Q: What is the target, and where does the binder sit?

A: It is a TraR/DksA family transcriptional regulator from an uncultured Jatrophihabitans species. The binder, a nanobody, sits mainly against two helical stretches that mix charged side chains with leucines. All structures and binding outcomes here are computed predictions, not measurements.

Q: Take these sequences, each numbered sequentially from its first residue, without antibody numbering.

Target: MTSLTMSSPSPTTVEQLRRRLVAQRDFRLEQLQQLEIPRDARTMSRAHREVYISLAVGARTALHELNSALRRIETGRFGRCVTCDTALEPAVLETLPQTARCLDCQRAALDDEPSAATTSGAAAAR

Starting nanobody: QVQLVETGGGLVQPGGSLRLSCTASGFTFRLYEMTWYRQAPGKQRELVAVIDGFDGSTNYTDSVRGRFTISRDNTKNMVYLQMNSLKPEDTAVYYCNVLSGDSWGQGTQVTVSS

Folding the sequences together gives this model.
Amino acid sequence: MTSLTMSSPSPTTVEQLRRRLVAQRDFRLEQLQQLEIPRDARTMSRAHREVYISLAVGARTALHELNSALRRIETGRFGRCVTCDTALEPAVLETLPQTARCLDCQRAALDDEPSAATTSGAAAAR
Amino acid sequence: QVQLVETGGGLVQPGGSLRLSCTASGFTFRLYEMTWYRQAPGKQRELVAVIDGFDGSTNYTDSVRGRFTISRDNTKNMVYLQMNSLKPEDTAVYYCNVLSGDSWGQGTQVTVSS
């Protein structure tokens, strides 16, 4: 019994984590709505524009991770690594329910192919 | 309250086409990612297609890529799924969703049979 006790979270635990994910998603949507810049603000200083872009990129990145986790819940795939399908540690999911990869797969993606972060946008759809 | 209504399903022969529609109300449509799912009897619900709320970017599960196209019309609060080259494996009830937890529509049945 080598990979024994790591099982999918209970339906009750998944529902609790879903509610936290939805709350975080709604926060990010509100954040992006508040960052809605009236657009070609050509008179905006370079410093202000750089801050807006950075905040918006961060919020959109977080939102994509949250939406991906919610989709995994709806398809019965929550709690498993999207790359190798191994069960994720319950403590990791309790802390960071949007976690998509086990430590080994996340490390491999960062070490071998930095551009995998760009590809993970497509993988997150799964 | 979020409400989602799917229409456009039906019976088609293999190789045929259908266009599904989803009318959404009760939320700020343009900000939300919208998703089509499908579920065949006795099987888990499967992701089909996703469309982003900010830039309209799309993604698809591998089995439908190149055959299905998701789109949205924010002025009408509608999401569409154009399904071409339909196969018997596409037979399912199709649902649109915004992942708000308990806000699912009734779905629309698509049956591909010779």
């Amino acid at each position: 019994m080598t990979s024994l006790t790591m099982s999918s979270p209970s339906p009750t635990t998944v529902e609790q984590l879903r509610r936290r994910l939805v709350a975080q998603r709604d926060f990010r949507l509100e954040q992006l709505q508040q960052l809605e810049i009236p657009r070609d603000a050509r008179t905006m200083s370079r410093a202000h524009r750089e801050v807006y872009i950075s905040l918006a990129v961060g919020a959109r990145t977080a939102l994509h991770e949250l939406n991906s986790a919610l989709r995994r819940i709806e398809t019965g795939r929550f709690g498993r690594c999207v790359t190798c399908d191994t069960a994720l540690e319950p403590a990791v999911l309790e802390t960071l329910p949007q976690t998509a990869r086990c430590l080994d797969c996340q490390r491999a993606a960062l070490d071998d192919e930095p551009s995998a972060a760009t590809t993970s946008g497509a993988a997150a759809a799964r | 309250q979020v409400q989602l209504v799917e229409t456009g399903g039906g019976l088609v022969q293999p190789g045929g086409s259908l266009r599904l529609s989803c009318t959404a109300s009760g939320f700020t449509f343009r900000l939300y990612e919208m998703t089509w799912y499908r579920q065949a009897p006795g099987k888990q619900r499967e992701l089909v297609a996703v469309i982003d709320g900010f830039d309209g970017s799309t993604n698809y599960t591998d089995s439908v890529r190149g055959r299905f196209t998701i789109s949205r019309d924010n002025t009408k609060n509608m999401v569409y799924l154009q399904m071409n080259s339909l196969k018997p494996e596409d037979t399912a009830v199709y649902y649109c969703n915004v992942l708000s937890g308990d806000s699912w529509g009734q779905g629309t049945q698509v049956t591909v049979s010779s």

What does L99N/S100H do in the nanobody's CDR3?

A: L99 packs against target L70, R71 and E74, and its backbone hydrogen-bonds to R25, which S100 grazes. The candidate scores far below the start, with no reliable pose. Losing leucine's nonpolar bulk may contribute.

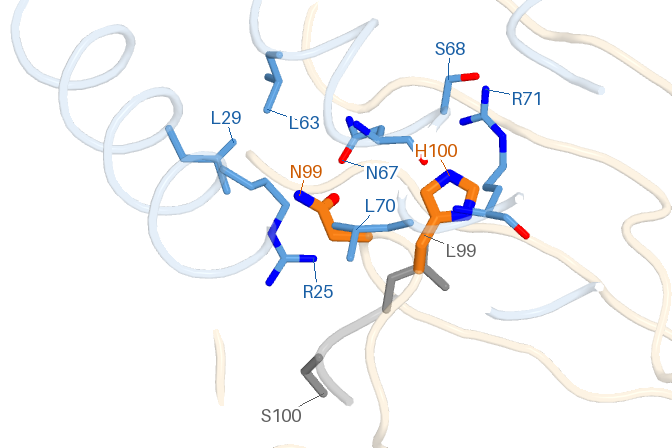
L99N/S100H is overlaid on the earlier pose near target R25, L70 and R71, with old side chains gray, new ones orange and target residues blue. Only one of the repeated predictions is pictured each time, with dashes for its possible hydrogen bonds; the text counts only contacts that most of the models share.

Q: And S100H alone?

A: S100 only brushes target R25. The candidate ranks lower. Histidine skims R25 and D26, while binder D52 and D55 lose their salt bridges to target R60, a possible cause.

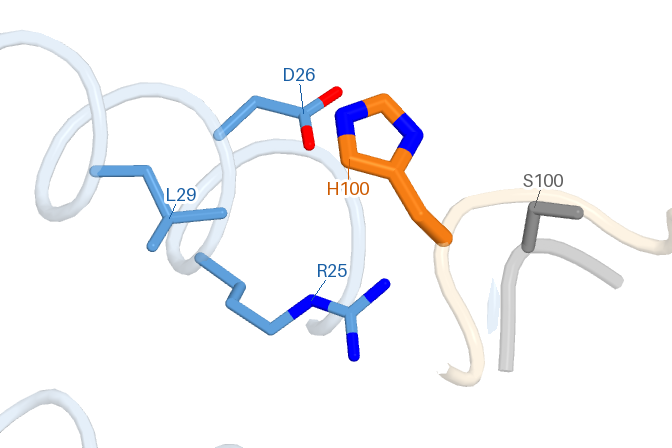
S100H is shown with target R25, D26 and L29.

Q: What about E33D/G101D?

A: E33, in CDR1, lies against target N67 and forms a salt bridge with R71; G101 grazes target R18. Predicted affinity decreases sharply, and the pose becomes uncertain. The shorter aspartate may not reach R71, though either replacement could be responsible.

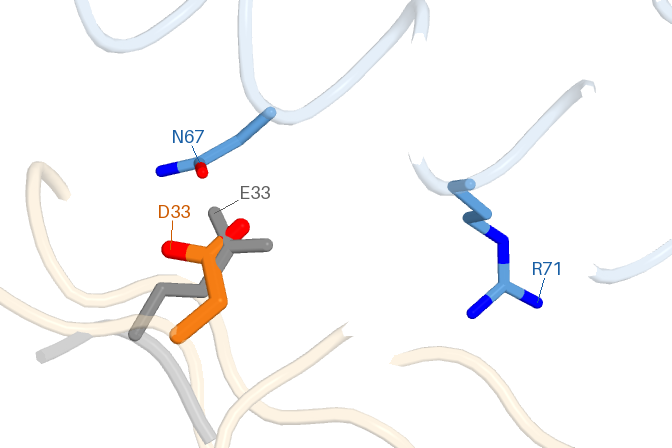
E33D is shown with target N67 and R71.

Q: How does D52P/L99V fare?

A: D52, in CDR2, pairs with target R60, and L99 rests on L70, R71 and E74. The candidate ranks much lower, without a dependable pose. Proline removes a charge and constrains the backbone, while valine has less reach; either might hurt.

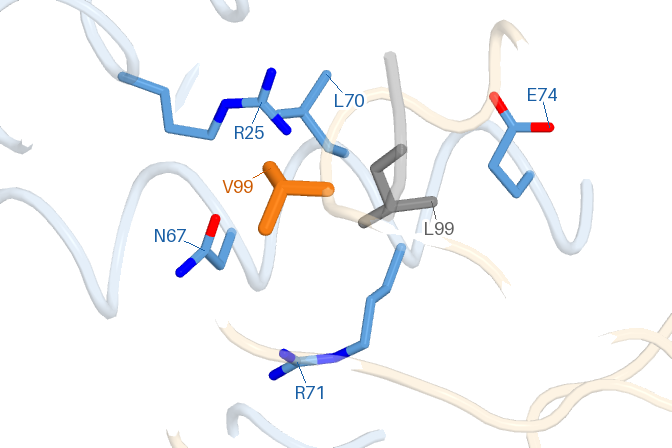
L99V is overlaid on the earlier pose near target L70, R71 and E74.

Q: What happens with F54Q/D55W?

A: In CDR2, F54 contacts target L29, L32, R60 and L63, and D55 pairs with R60. This scores below the start. Glutamine only skims L32 and R60, and tryptophan lies against R60. Binder D102 gains a salt bridge to target R18, but V98 loses its backbone bond to R25. Polar glutamine probably suits the leucine patch poorly.

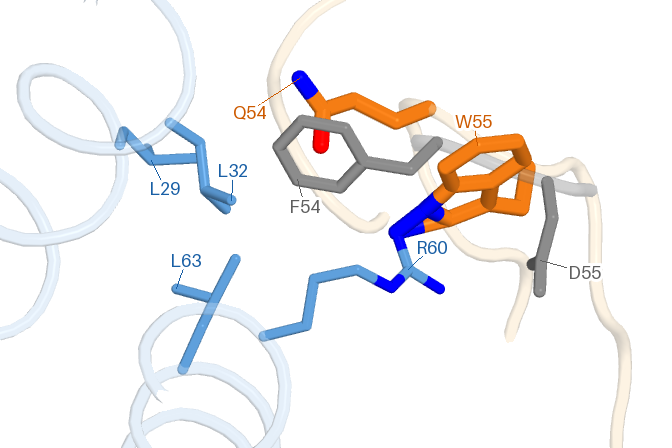
F54Q/D55W is shown with target L29, L32, R60 and L63.

Q: And R30K, in CDR1?

A: R30 forms a salt bridge with target E36. Predicted affinity is about unchanged, so the start remains the running best. Lysine holds no steady contact, and binder R45 and D52 lose their bridges too, suggesting these charge pairs matter little.

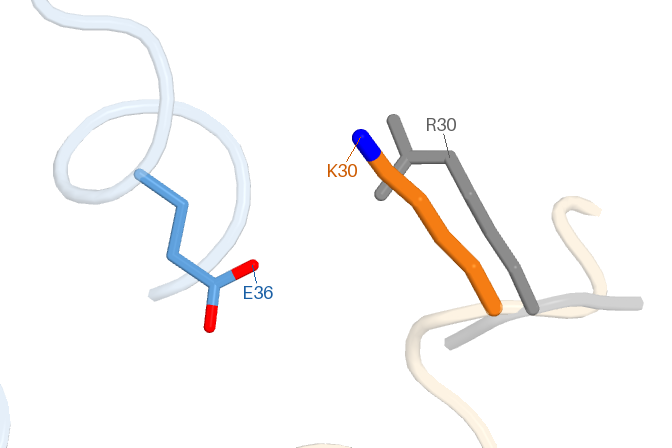
R30K is shown with target E36.

Q: What does V50H/D52G do?

A: V50, in CDR2, rests against target R71, and D52 pairs with R60. The candidate falls far below the start and has no trustworthy pose. Histidine may crowd R71, or glycine may loosen the loop.

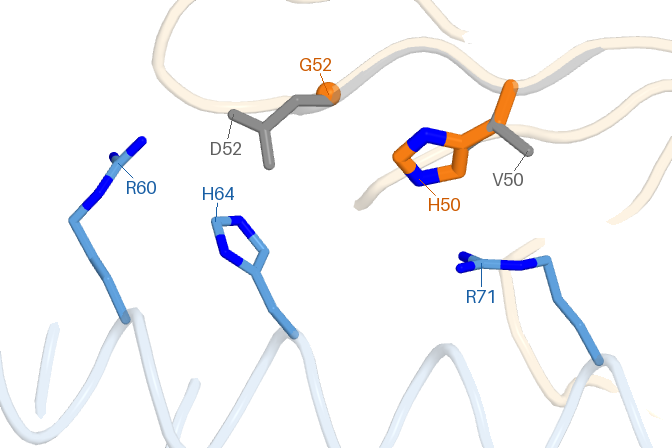
V50H/D52G is overlaid on the earlier pose near target R60, H64 and R71.

Q: And V50A/N59A?

A: V50 touches target R71, while N59 hydrogen-bonds to the backbone of target A122. The pair ranks higher and becomes the running best. Both alanines merely graze R71, and the pose shifts. Binder E33 now packs against R71, T28 hydrogen-bonds to target Q33, and Y37 to E74, while binder R45 loses its bridge and L47 leaves R71. Smaller side chains may let the nanobody reseat, but neither replacement can be credited alone.

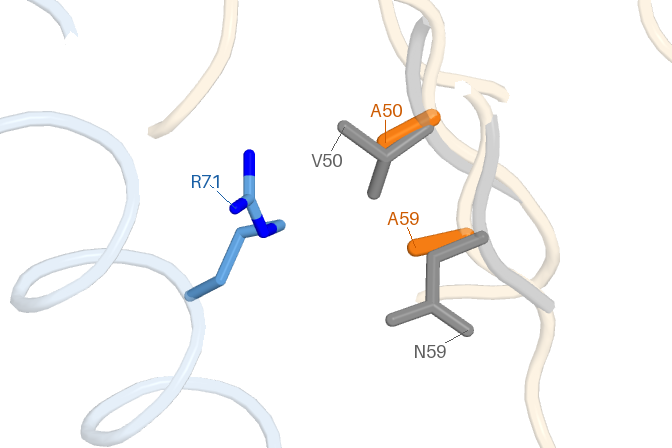
V50A/N59A is shown near target R71, with the old binder overlaid on the new pose.

Q: On that design, what does Y32N/S100T do?

A: Y32 lies against target L29, and S100 now hydrogen-bonds to E74 through both side chain and backbone. Predicted affinity decreases. Asparagine still touches L29, while threonine bonds to R25 and rests on L70. Losing the E74 bonds is a plausible cost.

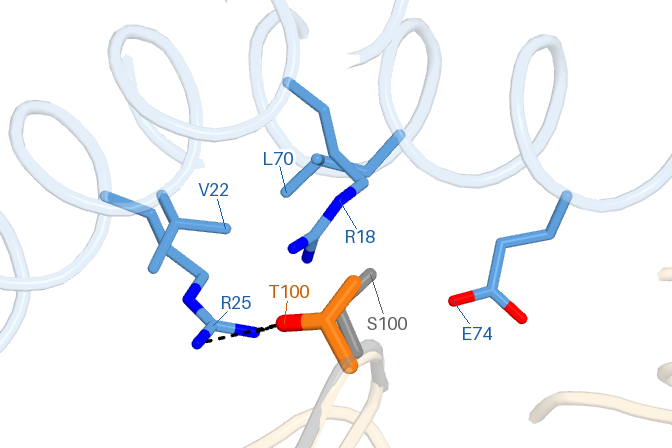
S100T is shown with target R25, L70 and E74.

Q: How about L31F?

A: L31, in CDR1, packs against target Q33. The candidate scores below the running best. Phenylalanine reaches L32, Q33 and E36, so lost contacts do not explain the result.

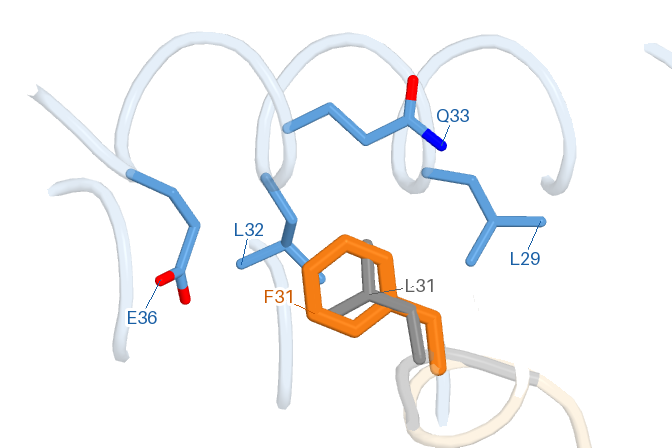
L31F is shown with target L32, Q33 and E36.

Q: And A59F?

A: A59 only brushes target R71. Predicted affinity increases, making this the running best. The ring packs against R71 and T75, probably covering the nonpolar parts of both, which alanine is too short to do.

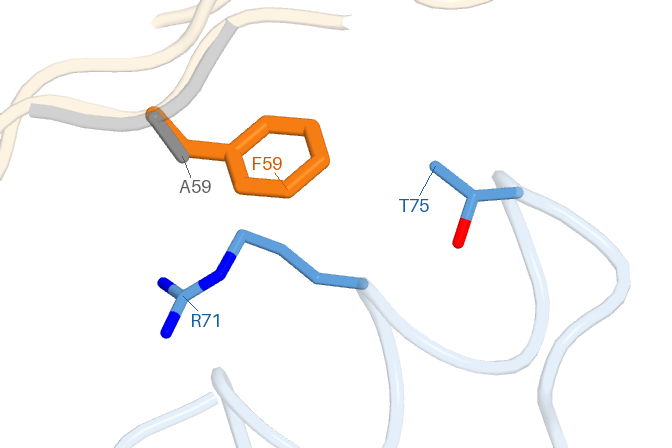
A59F is shown with target R71 and T75.

Q: What comes of R30K/S100H?

A: R30 pairs with target E36, and S100 hydrogen-bonds to E74. The candidate ranks lower. Lysine keeps the bridge; histidine bonds to E74 and the L70 backbone and packs against R18, L70 and E74. These contacts offer no clear explanation.

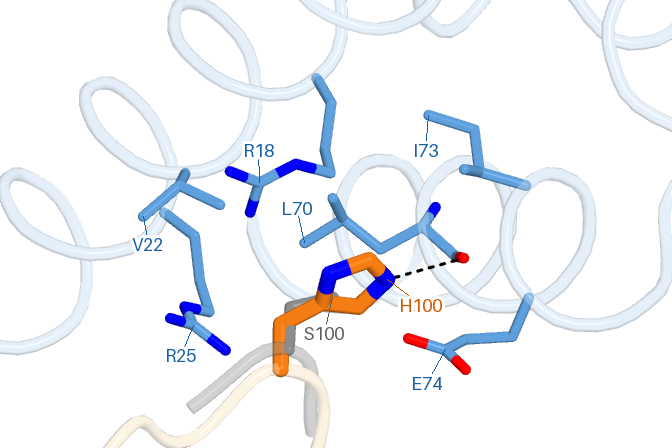
S100H is shown with target R18, L70 and E74.

Q: And F54Y/L99S?

A: F54 touches target L32, R60 and L63. L99 packs against N67, L70 and R71, with its backbone bonded to R25. This scores below the running best. Tyrosine keeps only R60, serine keeps only the backbone bond, and binder E33 stops packing on R71. Both replacements add polarity, and the lost packing probably matters.

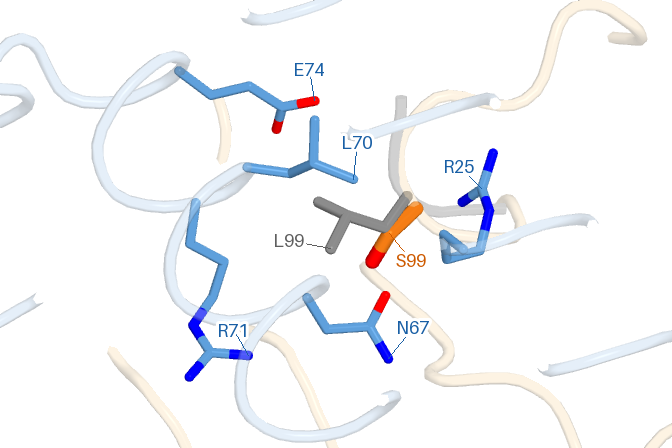
L99S is shown with target R25, N67, L70 and R71.

Q: What about T28L/F54R?

A: T28, in CDR1, grazes target Q33, and F54 covers L32, R60 and L63. Predicted affinity decreases greatly. Leucine packs against Q33, but the new arginine sits beside target R60, where repulsion between positive charges is a likely cause.

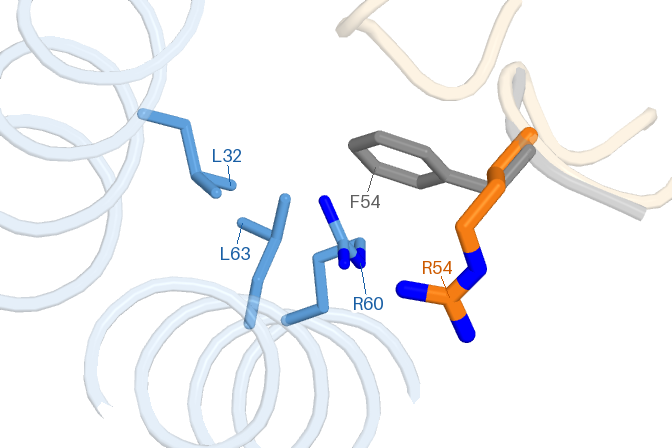
F54R is shown with target L32, R60 and L63.

Q: How does Y32Q/F54L compare?

A: Y32 rests on target L29, and F54 on L32, R60 and L63. The candidate ranks about level, and the running best stays. Glutamine skims R25 and L29, leucine packs against R60 and L63, and binder T28 settles against Q33. Position 54 apparently accepts a nonpolar side chain without a ring.

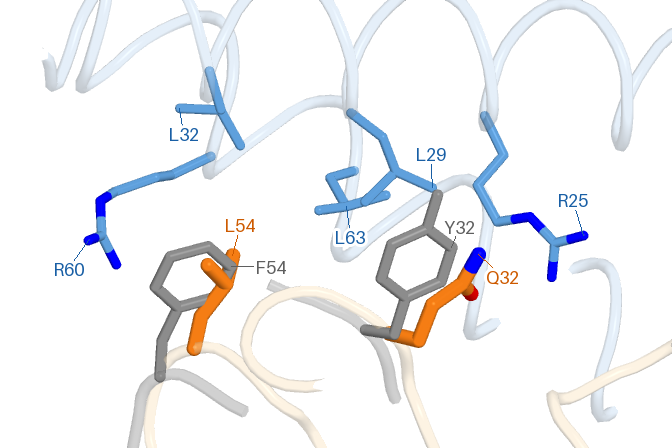
Y32Q/F54L is shown with target R25, L29, L32, R60 and L63.

Q: And S100H alone on the current design?

A: S100 hydrogen-bonds to target E74. The candidate ranks lower. Histidine keeps that bond, adds one to the L70 backbone, and packs against R18, L70 and E74, so the contacts leave the drop unexplained.

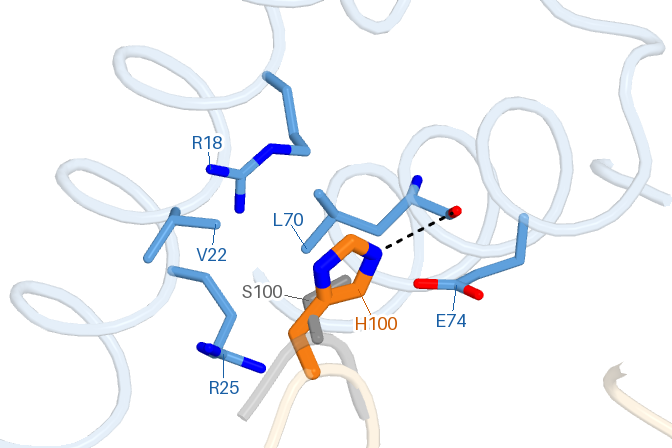
S100H is shown with target R18, R25, L70 and E74.

Q: What does V98H/S100H do?

A: V98, in CDR3, has no steady target contact, and S100 bonds to target E74. The pair scores above the running best and is carried forward. H100 packs against L70 and E74 and keeps the E74 bond. Binder L47 regains R71, L99 trades N67 and L70 for R25, and F54 leaves L63. Since S100H alone ranks lower, V98H makes the difference in this pairing. H98 has no steady target contact either, so it may act by reshaping the loop.

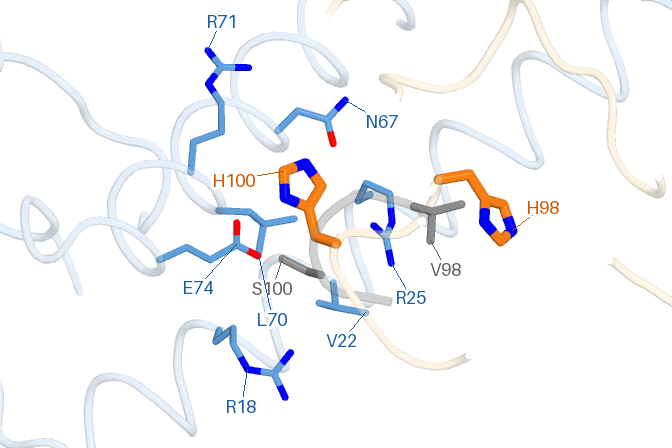
V98H/S100H is shown with target R25, L70, R71 and E74.

Q: Which design is best overall?

A: That one, carrying V50A/N59F/V98H/S100H relative to the start. It ranks far higher than the start, and its interface is predicted with confidence.

Final nanobody: QVQLVETGGGLVQPGGSLRLSCTASGFTFRLYEMTWYRQAPGKQRELVAAIDGFDGSTFYTDSVRGRFTISRDNTKNMVYLQMNSLKPEDTAVYYCNHLHGDSWGQGTQVTVSS

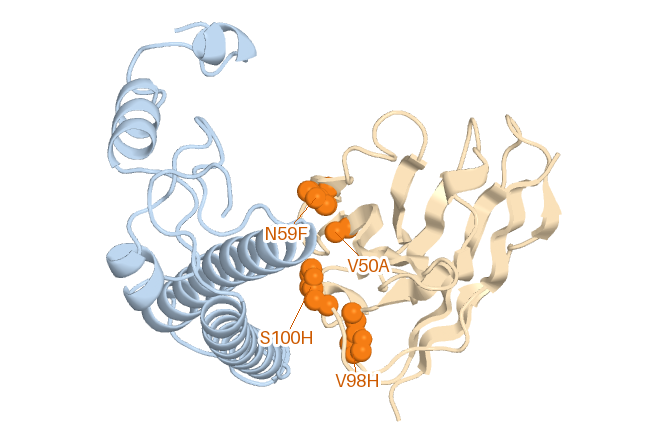
The final complex has the target in pale blue, the binder in pale orange and the changed side chains as orange spheres.

Q: What does this target want from a binder?

A: The predictions favor surrounding target R71 and E74. Binder E33 supplies an opposite charge for R71, with L47 and the F59 ring packing alongside, while Y37 and H100 hydrogen-bond to E74. A small residue at 50 fits this arrangement, and histidine at 100 is favored only together with H98.

Elsewhere they favor phenylalanine or leucine at binder position 54, facing target R60 and its neighboring leucines, and leucine at 99, against target R25. In CDR1, T28, R30, L31 and Y32 line the target helix from L29 to E36, with leucine preferred over phenylalanine at 31 and some latitude at 30 and 32.

They argue against positive charge beside target R60, polar side chains at binder 54 and smaller ones at 33 or 99, although that evidence all comes from paired replacements. Extra contacts alone do not ensure higher predicted affinity.